The surface this binder covers on its target, a YceI-like domain-containing protein from Marinifilum, is a mixed one. It takes in an acidic loop, lysines on neighbouring strands, a patch of histidine and tryptophan, and a helix that presents both aliphatic and charged side chains.

Target sequence: MSTKKYILLIPALVIALFACNQEKAKKLSIDKLVNGAEQFEGKRIETEGMAVHFCGAGKKKLKLKSEEGSAVKVIPSNLLLHFSAKYNHKKLKIVGRVDIERVERSFIDQVNSEKTLLCHIDHTPCIDEEWVKRKQETGVADSLSSVEVKSLRDKMQKSGKDYITVVTILADEIEIIKD

The starting design, a helical minibinder of 74 residues: SEEERLFQRIKKELKEEYPKEFESYRNGTGLLEEDLEELEKETARIYLARKQRGRDIDAEELIAEVAIDLLHMQ

Predicted complex (target, then binder):
Amino acid sequence: MSTKKYILLIPALVIALFACNQEKAKKLSIDKLVNGAEQFEGKRIETEGMAVHFCGAGKKKLKLKSEEGSAVKVIPSNLLLHFSAKYNHKKLKIVGRVDIERVERSFIDQVNSEKTLLCHIDHTPCIDEEWVKRKQETGVADSLSSVEVKSLRDKMQKSGKDYITVVTILADEIEIIKD
Amino acid sequence: SEEERLFQRIKKELKEEYPKEFESYRNGTGLLEEDLEELEKETARIYLARKQRGRDIDAEELIAEVAIDLLHMQ
């Protein structure tokens, strides 16, 4: 009786289990994803939308927007996935895992007090020093911060929640959809 | 086309109903003239999409959301 038969079967079983554990992407709209975000946290999904903006260091943050104006943040989940100018203003199909970030009321209150300029994709403090300096030098930085704080507070009042949800897709596939 | 005519009608109606909201971003936050036209167009596009799907629409909130996006792209 040879133990080699069982050894060869173990690698094949592990490969099959890995393939079976590779989560198939659930197809849904950005609007459904945003509206029911918590039920999709950690799940692999497929969605589509318009690539409207790239920001962050190395252009690693993408804003993907539906026709109804719902938006999600997209970041690459691996180094082989590169955002490039060819995606700008294109309709994209995105596959990846859902991650839910929250921006708390206490942080928004701090922003209001300090007049912090925020990233419009995820509401974190802006790290683009040149852009921040330009807004400060033209005298509009405080007004822009205040308008964004008001918008975030209005959203919390409407939802009855003391936080803002930022839905993120950790993308492992990107495809341009023609038309 | 019928869709283009509906879009133009919605854009006109929003501008007539919310003139102060569209204008308020020009002076206070520094929205450029070319971006003001884009604010009007993008707001109308989203408004129409939501209306066609029977969604409740807060036009002032929508104008703000689009304006903030545009201001960040400047």
């Amino acid at each position: 009786m040879s133990t080699k038969k069982y050894i060869l079967l173990i690698p094949a079983l592990v490969i099959a289990l890995f393939a079976c554990n590779q989560e198939k992407a659930k197809k849904l709209s950005i609007d459904k994803l945003v509206n029911g975000a918590e039920q999709f946290e950690g799940k692999r999904i497929e969605t589509e939308g318009m690539a409207v903006h790239f920001c962050g260091a190395g252009k690693k943050k993408l804003k993907l927007k539906s026709e109804e104006g719902s938006a999600v943040k997209v970041i690459p989940s691996n180094l082989l996935l590169h955002f490039s100018a060819k995606y700008n203003h294109k309709k994209l199909k995105i596959v990846g895992r859902v991650d839910i970030e929250r921006v708390e009321r206490s942080f928004i209150d701090q922003v209001n007090s300090e007049k912090t300029l925020l990233c419009h994709i995820d509401h974190t403090p802006c790290i683009d020093e040149e852009w921040v300096k330009r807004k400060q030098e033209t005298g509009v930085a405080d007004s822009l911060s205040s308008v964004e704080v008001k918008s975030l507070r209005d959203k919390m009042q409407k939802s009855g929640k003391d936080y803002i949800t930022v839905v993120t897709i950790l993308a492992d596939e990107i495809e341009i959809i023609k038309d | 086309s019928e869709e283009e005519r509906l879009f133009q009608r919605i854009k006109k109606e929003l501008k007539e109903e919310y003139p102060k909201e569209f204008e308020s971003y020009r002076n206070g936050t520094g929205l450029l003239e070319e971006d003001l036209e884009e604010l009007e167009k993008e707001t109308a596009r989203i408004y129409l999409a939501r209306k066609q799907r029977g969604r409740d629409i807060d036009a002032e909130e929508l104008i703000a959301e689009v304006a903030i996006d545009l201001l960040h792209m400047q």

All structures here are predicted, and every binding call was computed from them, not measured.

In the starting model, binder helix 3 lay along the target's E67–G69 loop, and helix 2 met target S143 and V147. Helix 4 ran past target K158, K155 and E148 and ended near H120 and W131. Each round was built on the current lead, initially the starting design, and compared with it.

## Round 1: R50->Y

The R50->Y variant's predicted engagement with the target faded sharply. Binder R50, on helix 3, had hydrogen-bonded to the backbone of target E68. The tyrosine variant could not be placed reliably on the target, so its contacts are unknown. A long, flexible, positive side chain suits an acidic loop, and a rigid, neutral ring probably could not reproduce that fit. R50 was kept.

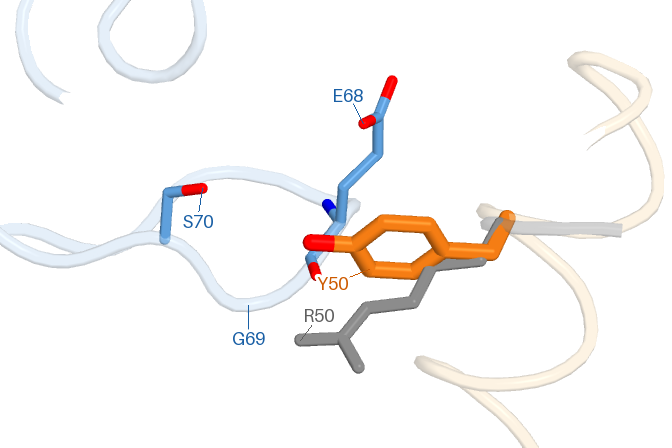
R50->Y laid onto the earlier design's pose, with the old side chain in gray, the new one in orange and target E68, G69 and S70 in blue. Throughout, dashed lines are the polar contacts of just the one model drawn; the discussion ignores those that don't recur across predictions.

## Round 2: E61->N

The E61->N variant was predicted to gain affinity for the target. Binder E61, on helix 4, had formed a salt bridge with target K158, whereas asparagine only grazed target D154. Elsewhere, binder D69 settled against target K63 but lost its bridge to K65, and binder T29 came away from target S143.

These contacts do not readily explain a gain. One possibility is that an exposed salt bridge was worth little, and that removing a negative charge near D154 mattered more. This variant became the current lead.

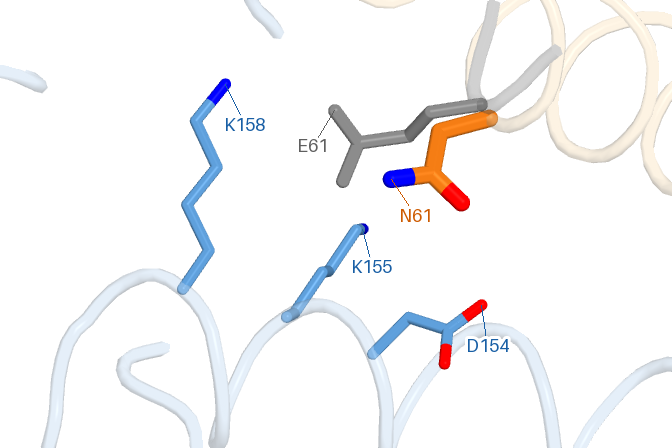
E61->N beside target D154, K155 and K158.

## Round 3: Y25->W

The computed binding call for Y25->W was a loss. Both rings, projecting from binder helix 2, rested on target V147. With tryptophan, however, binder I68 lost its own packing against that valine, although binder D69 regained its bridge to target K65. The larger indole may have crowded a small hydrophobic patch shared by helices 2 and 4. The tyrosine stayed.

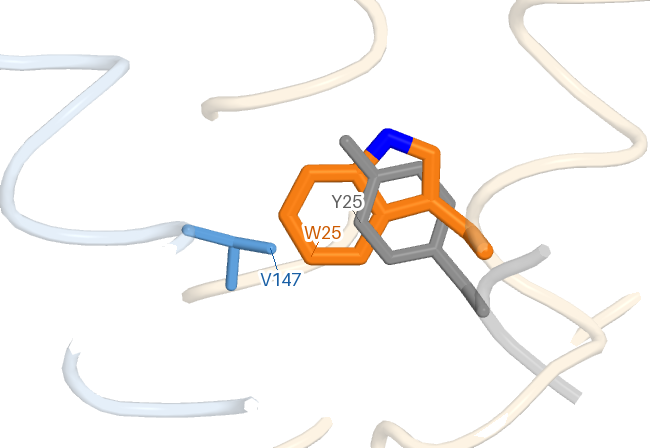
Y25->W beside target V147.

## Round 4: G28->T/N61->H/H72->I

G28->T/N61->H/H72->I rendered the binder far less potent in the prediction. Binder H72, near the end of helix 4, had lain against target H120 and W131 while hydrogen-bonding to E148 and the backbone of L118. Isoleucine, whose side chain cannot form hydrogen bonds, retained only the H120 contact. Binder T28 preserved the backbone hydrogen bond to target S143, and H61 found no consistent partner.

Nearby, binder D69 and M73 lost packing, though D69 and L71 picked up polar contacts. Removing H72 seems the likeliest cause of the drop, but the substitutions were not separated, and none was kept.

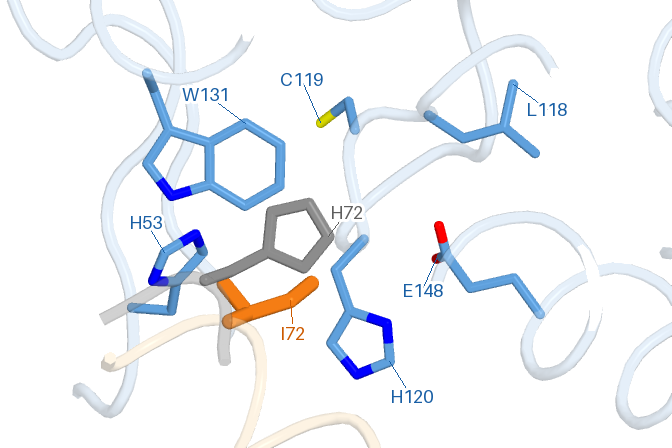
H72->I among target H53, L118, C119, H120, W131 and E148.

## Round 5: E42->K/R53->E/D58->H

For E42->K/R53->E/D58->H, the predicted call was greatly reduced binding. In the current lead, binder E42 paired with target K65, R53 paired with target E67 and E68, and D58 brushed target K158. The variant gave no trustworthy arrangement of the complex. In the old pose, both charge reversals on helix 3 would turn attraction into repulsion, a plausible explanation, though the blame cannot be apportioned. The variant was dropped.

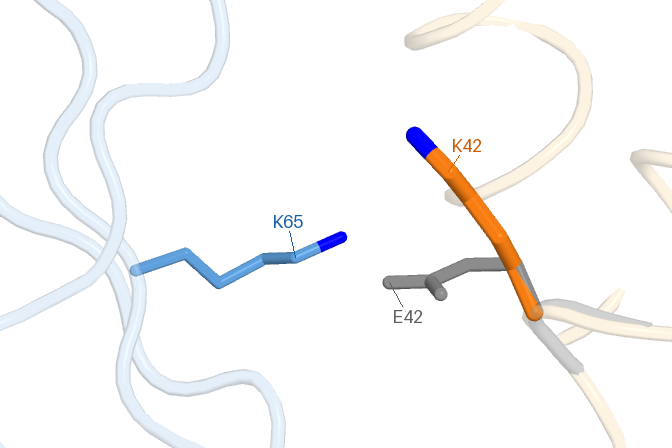
E42->K laid onto the earlier design's pose, beside target K65.

## Round 6: I68->Y

With I68->Y, affinity for the target was expected to decrease steeply. Binder I68, on helix 4, had nestled against target V147 and E148, and with tyrosine there the binder's position became uncertain. As this was the only substitution, the position is evidently sensitive. The space against the target helix probably fits a branched aliphatic group but not a long ring with a polar tip. I68 remained.

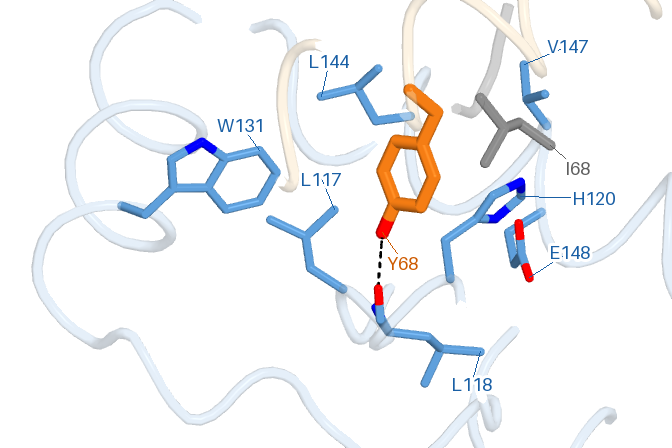
I68->Y with nearby target residues, including H120, W131, L144, V147 and E148.

## Round 7: Q74->F

Modelled engagement with the target fell a long way in the Q74->F variant. Q74, the binder's last residue, had made only glancing contact with target R134 and K135. F74 hydrogen-bonded to R134 through its backbone, which requires no aromatic ring. Among several shifts elsewhere, binder H72 lost its hydrogen bond to the backbone of target L118, while L71 gained one to target K135.

A bulky hydrophobe beside these basic residues may have unsettled the end of helix 4, though the contacts hardly account for so large a loss. Glutamine was retained.

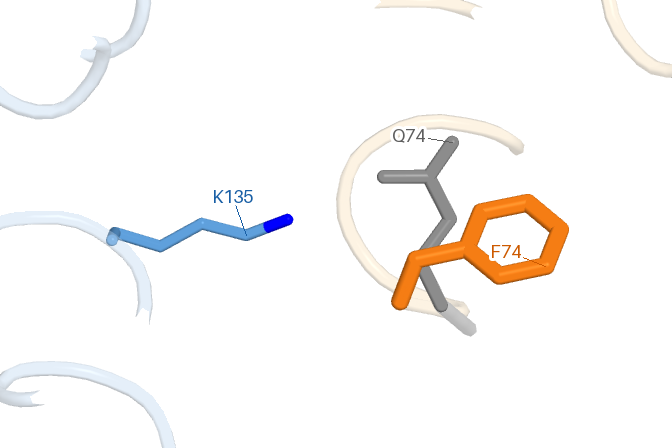
Q74->F beside target K135.

## Round 8: L6->E/R53->K/D56->E

The L6->E/R53->K/D56->E variant was predicted to keep roughly the affinity of the current lead. Binder position 6, on helix 1, had no regular partner in either form, and loop position 56 skimmed target K158 in both. K53 still leaned on target E68 but lacked the arginine's salt bridges to E67 and E68, and binder R50 lost its packing on E68.

Those particular bridges may be dispensable while a positive charge remains near the loop, unless the other substitutions masked a cost. The current lead was unchanged.

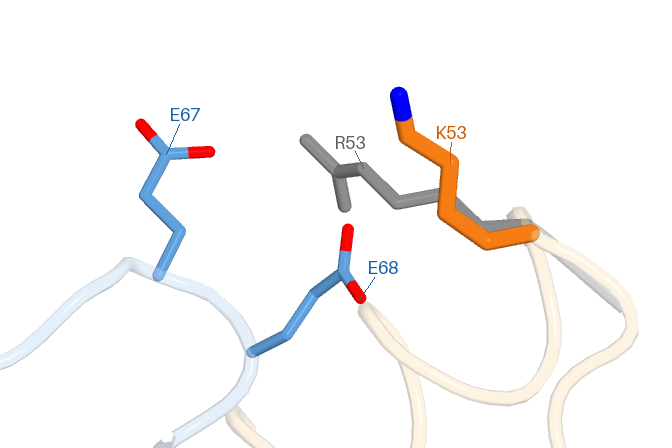
R53->K beside target E67 and E68.

## Round 9: E42->S/D58->S/I68->M

The predicted binding call for E42->S/D58->S/I68->M was a heavy loss. No dependable model of the complex emerged, leaving only the old contacts to reason from. Serine removed the charge with which binder E42 met target K65, while methionine replaced the branched I68 against target V147 and E148 with a longer, more flexible chain. Binder D58 had scarcely reached target K158. Rounds 5 and 6 are consistent with trouble at 42 or 68, but neither was isolated here. Nothing was carried forward.

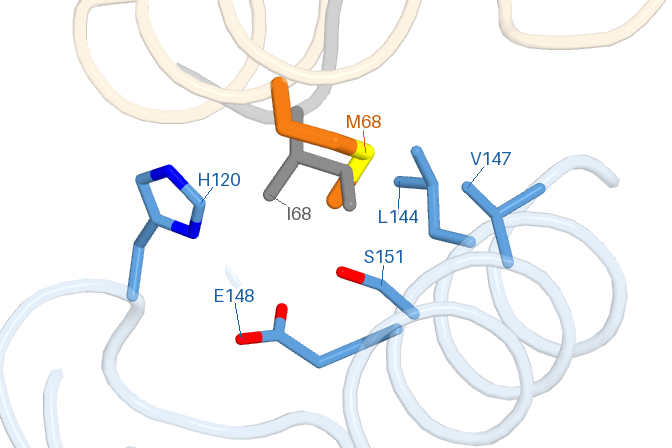
I68->M among target H120, L144, V147, E148 and S151.

## Round 10: M73->Q

M73->Q left the binder less potent in its computed binding. Binder M73, at the end of helix 4, had packed against V52 and H53 on a target strand, and glutamine made only faint contact with them. Binder D69 also lost its packing on target K63 and its hydrogen bond to H120. Since the two side chains are similar in length, the patch probably favors methionine's nonpolar character. M73 stayed.

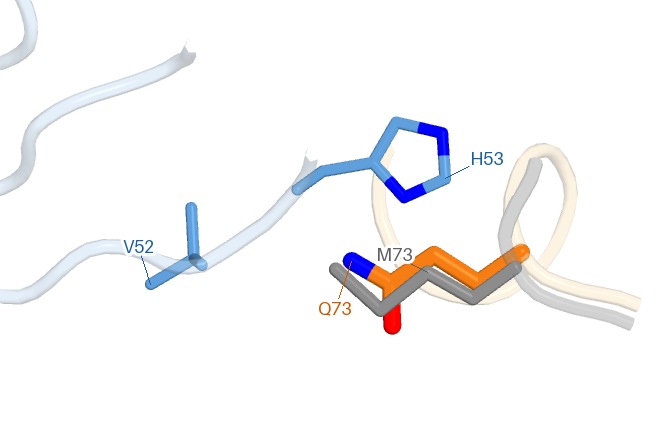
M73->Q beside target V52 and H53.

## Round 11: D56->E/E60->D/L71->A

For D56->E/E60->D/L71->A, the predicted call was greatly enhanced binding. On helix 4, binder E60 had lacked a steady partner, but the shorter D60 formed a salt bridge with target K150, despite lying near the like-charged D154. Binder L71 had hydrogen-bonded through its backbone to target W131, whereas A71 only brushed W131, K135 and L144. E56 lost the aspartate's marginal contact with target K158.

Binder helix 2 also engaged more fully: Y25 hydrogen-bonded to target K150, G28 made a backbone-to-backbone hydrogen bond with target L144, and T29 packed against target V147. Binder D69 and M73 gave up some packing. The smaller residue at 71 may have let the binder reseat, helped by the new bridge, but no single substitution can take the credit. This variant became the current lead, with all three carried forward alongside N61.

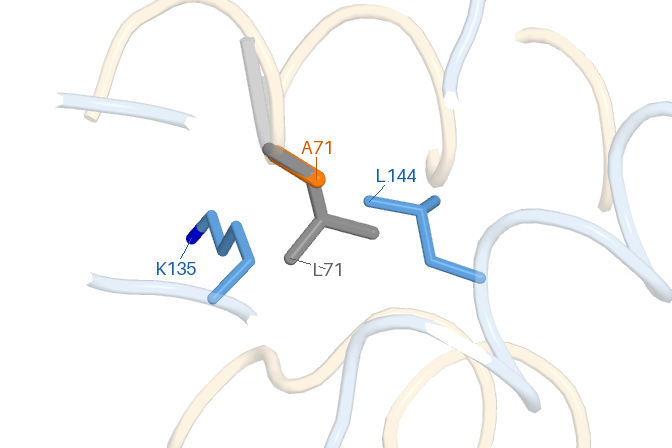
L71->A beside target K135 and L144.

## Round 12: E65->D

With E65->D, affinity was expected to stay about where it was. Binder E65, on helix 4, had formed a salt bridge with target K155. Aspartate preserved it and added a hydrogen bond to target S151, whose backbone also bonded to binder N61. Either acid seems to serve, and the added bonds may have done little more than replace bonds to water. The current lead kept E65.

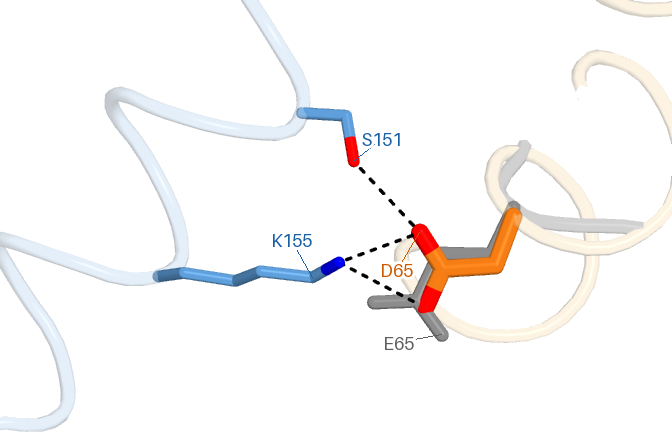
E65->D beside target S151 and K155.

## Round 13: G30->I/H72->S/M73->E

The G30->I/H72->S/M73->E variant's predicted engagement with the target weakened drastically. Binder S72 still touched target H120 but lost the histidine's packing on W131 and its hydrogen bond to the L118 backbone. Binder E73 lay against target H53 instead of V52, bringing a charge to a position where glutamine had already fared poorly. Loop position 30 grazed target V140 before and after. The substitutions at 72 and 73 are the natural suspects, in unknown proportion, and the variant was set aside.

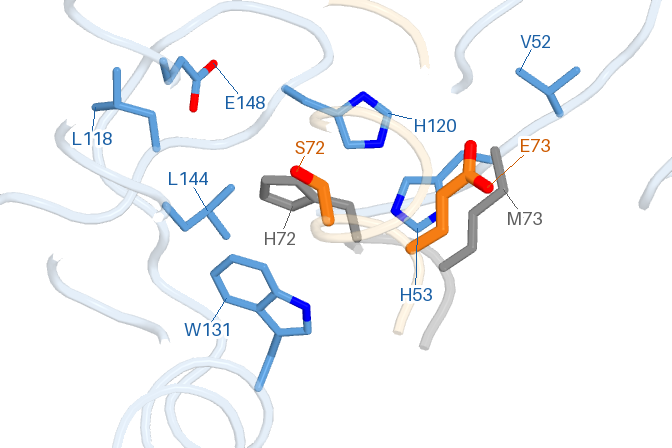
H72->S/M73->E with nearby target residues, including V52, H53, L118, H120 and W131.

## Round 14: T29->F/R50->Y/H72->F

T29->F/R50->Y/H72->F made for a far less potent predicted binder. In the current lead, binder T29 sat against target L144 and V147, R50 held target E68, and H72 engaged target L118, H120 and W131. The variant had no convincing placement. R50->Y had been very damaging alone and may have sufficed again, so this round says little about phenylalanine at 29 or 72. None of the substitutions was kept.

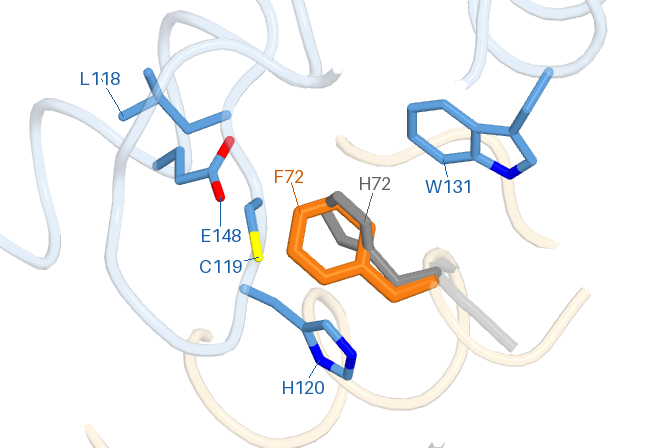
H72->F laid onto the earlier design's pose, among target L118, C119, H120, W131 and E148.

## Round 15: K41->S

The computed binding call for K41->S was essentially no change. Neither side chain at this helix 3 position made lasting contact with the target, which probably explains the indifference. Binder M73 regained its packing on target H53 without evident benefit. The current lead kept K41.

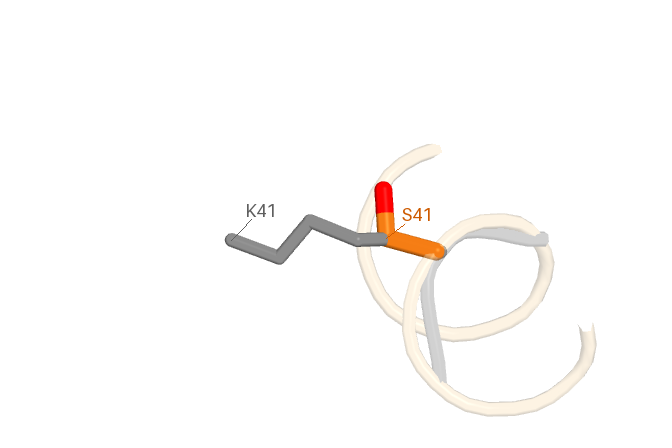
K41->S, with no target residue close enough to be drawn.

## Round 16: R50->K/N61->D/V66->I

With R50->K/N61->D/V66->I, affinity was predicted to decrease sharply. The complex was too uncertain for new contacts to be read. Lysine retained the charge of binder R50 but lacked its guanidinium group, which may be needed to hold the backbone of target E68. D61 put an acid back near target D154, possibly undoing the benefit of round 2. Binder V66 had no consistent target contact, although a larger residue could alter packing within the binder. These effects could not be disentangled, and the current lead stood.

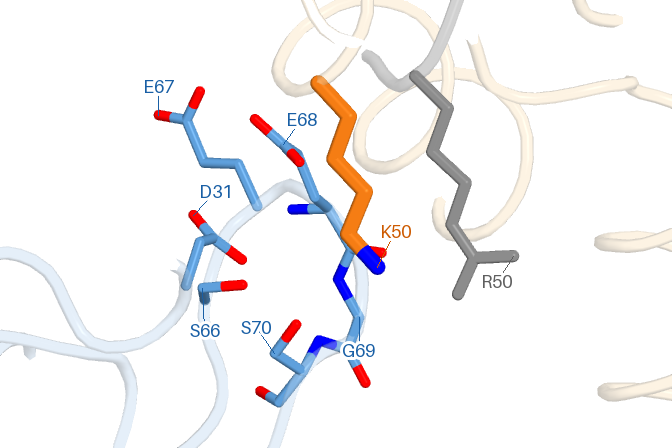
R50->K laid onto the earlier design's pose, near target D31, S66, E67, E68, G69 and S70.

## The best design and what the target favors

The highest-ranked design was the round 11 variant, which carried D56->E/E60->D/E61->N/L71->A relative to the start. Its predicted binding was far better than the starting design's, and its interface was modelled with confidence.

Its sequence: SEEERLFQRIKKELKEEYPKEFESYRNGTGLLEEDLEELEKETARIYLARKQRGREIDADNLIAEVAIDLAHMQ

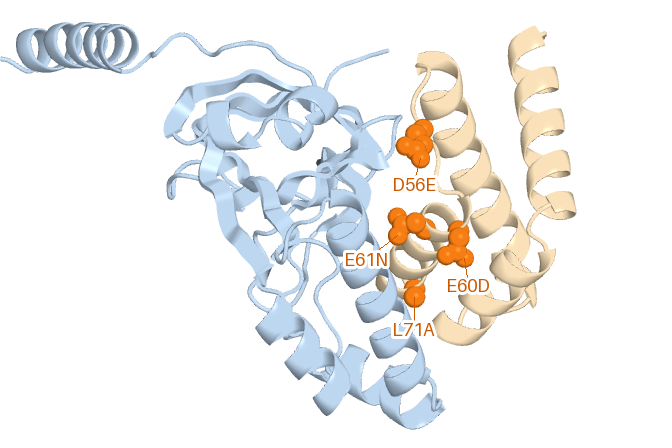
The whole final complex, with the target in pale blue, the binder in pale orange and the side chains that differ from the start as orange spheres.

On binder helix 4, the predictions favor isoleucine at 68 against target V147 and E148, and nonpolar methionine at 73 against target V52. At 72 they favor histidine, which can pack on target H120 and W131 while hydrogen-bonding to the L118 backbone. On helix 2, Y25, the G28 backbone and T29 cover the target helix from S143 to K150.

Around these contacts, they favor complementary charge. Binder R50 holds the target's E68 backbone, supported by R55 and a positive residue at 53. Binder acids face the target's lysines: E42 meets K65, D69 meets K63 and K65, and either acid at 65 meets K155. Position 61 is an exception, where neutral asparagine was preferred to glutamate. Aspartate at 60 and alanine at 71 were favored as part of a set with E56.

The predictions argue against tyrosine at binder positions 50 or 68, tryptophan at 25, phenylalanine at 74 and glutamine at 73. On the less direct evidence of combined substitutions, they also discourage replacing H72, putting an acid at 73, or reversing the charges at 42 and 53.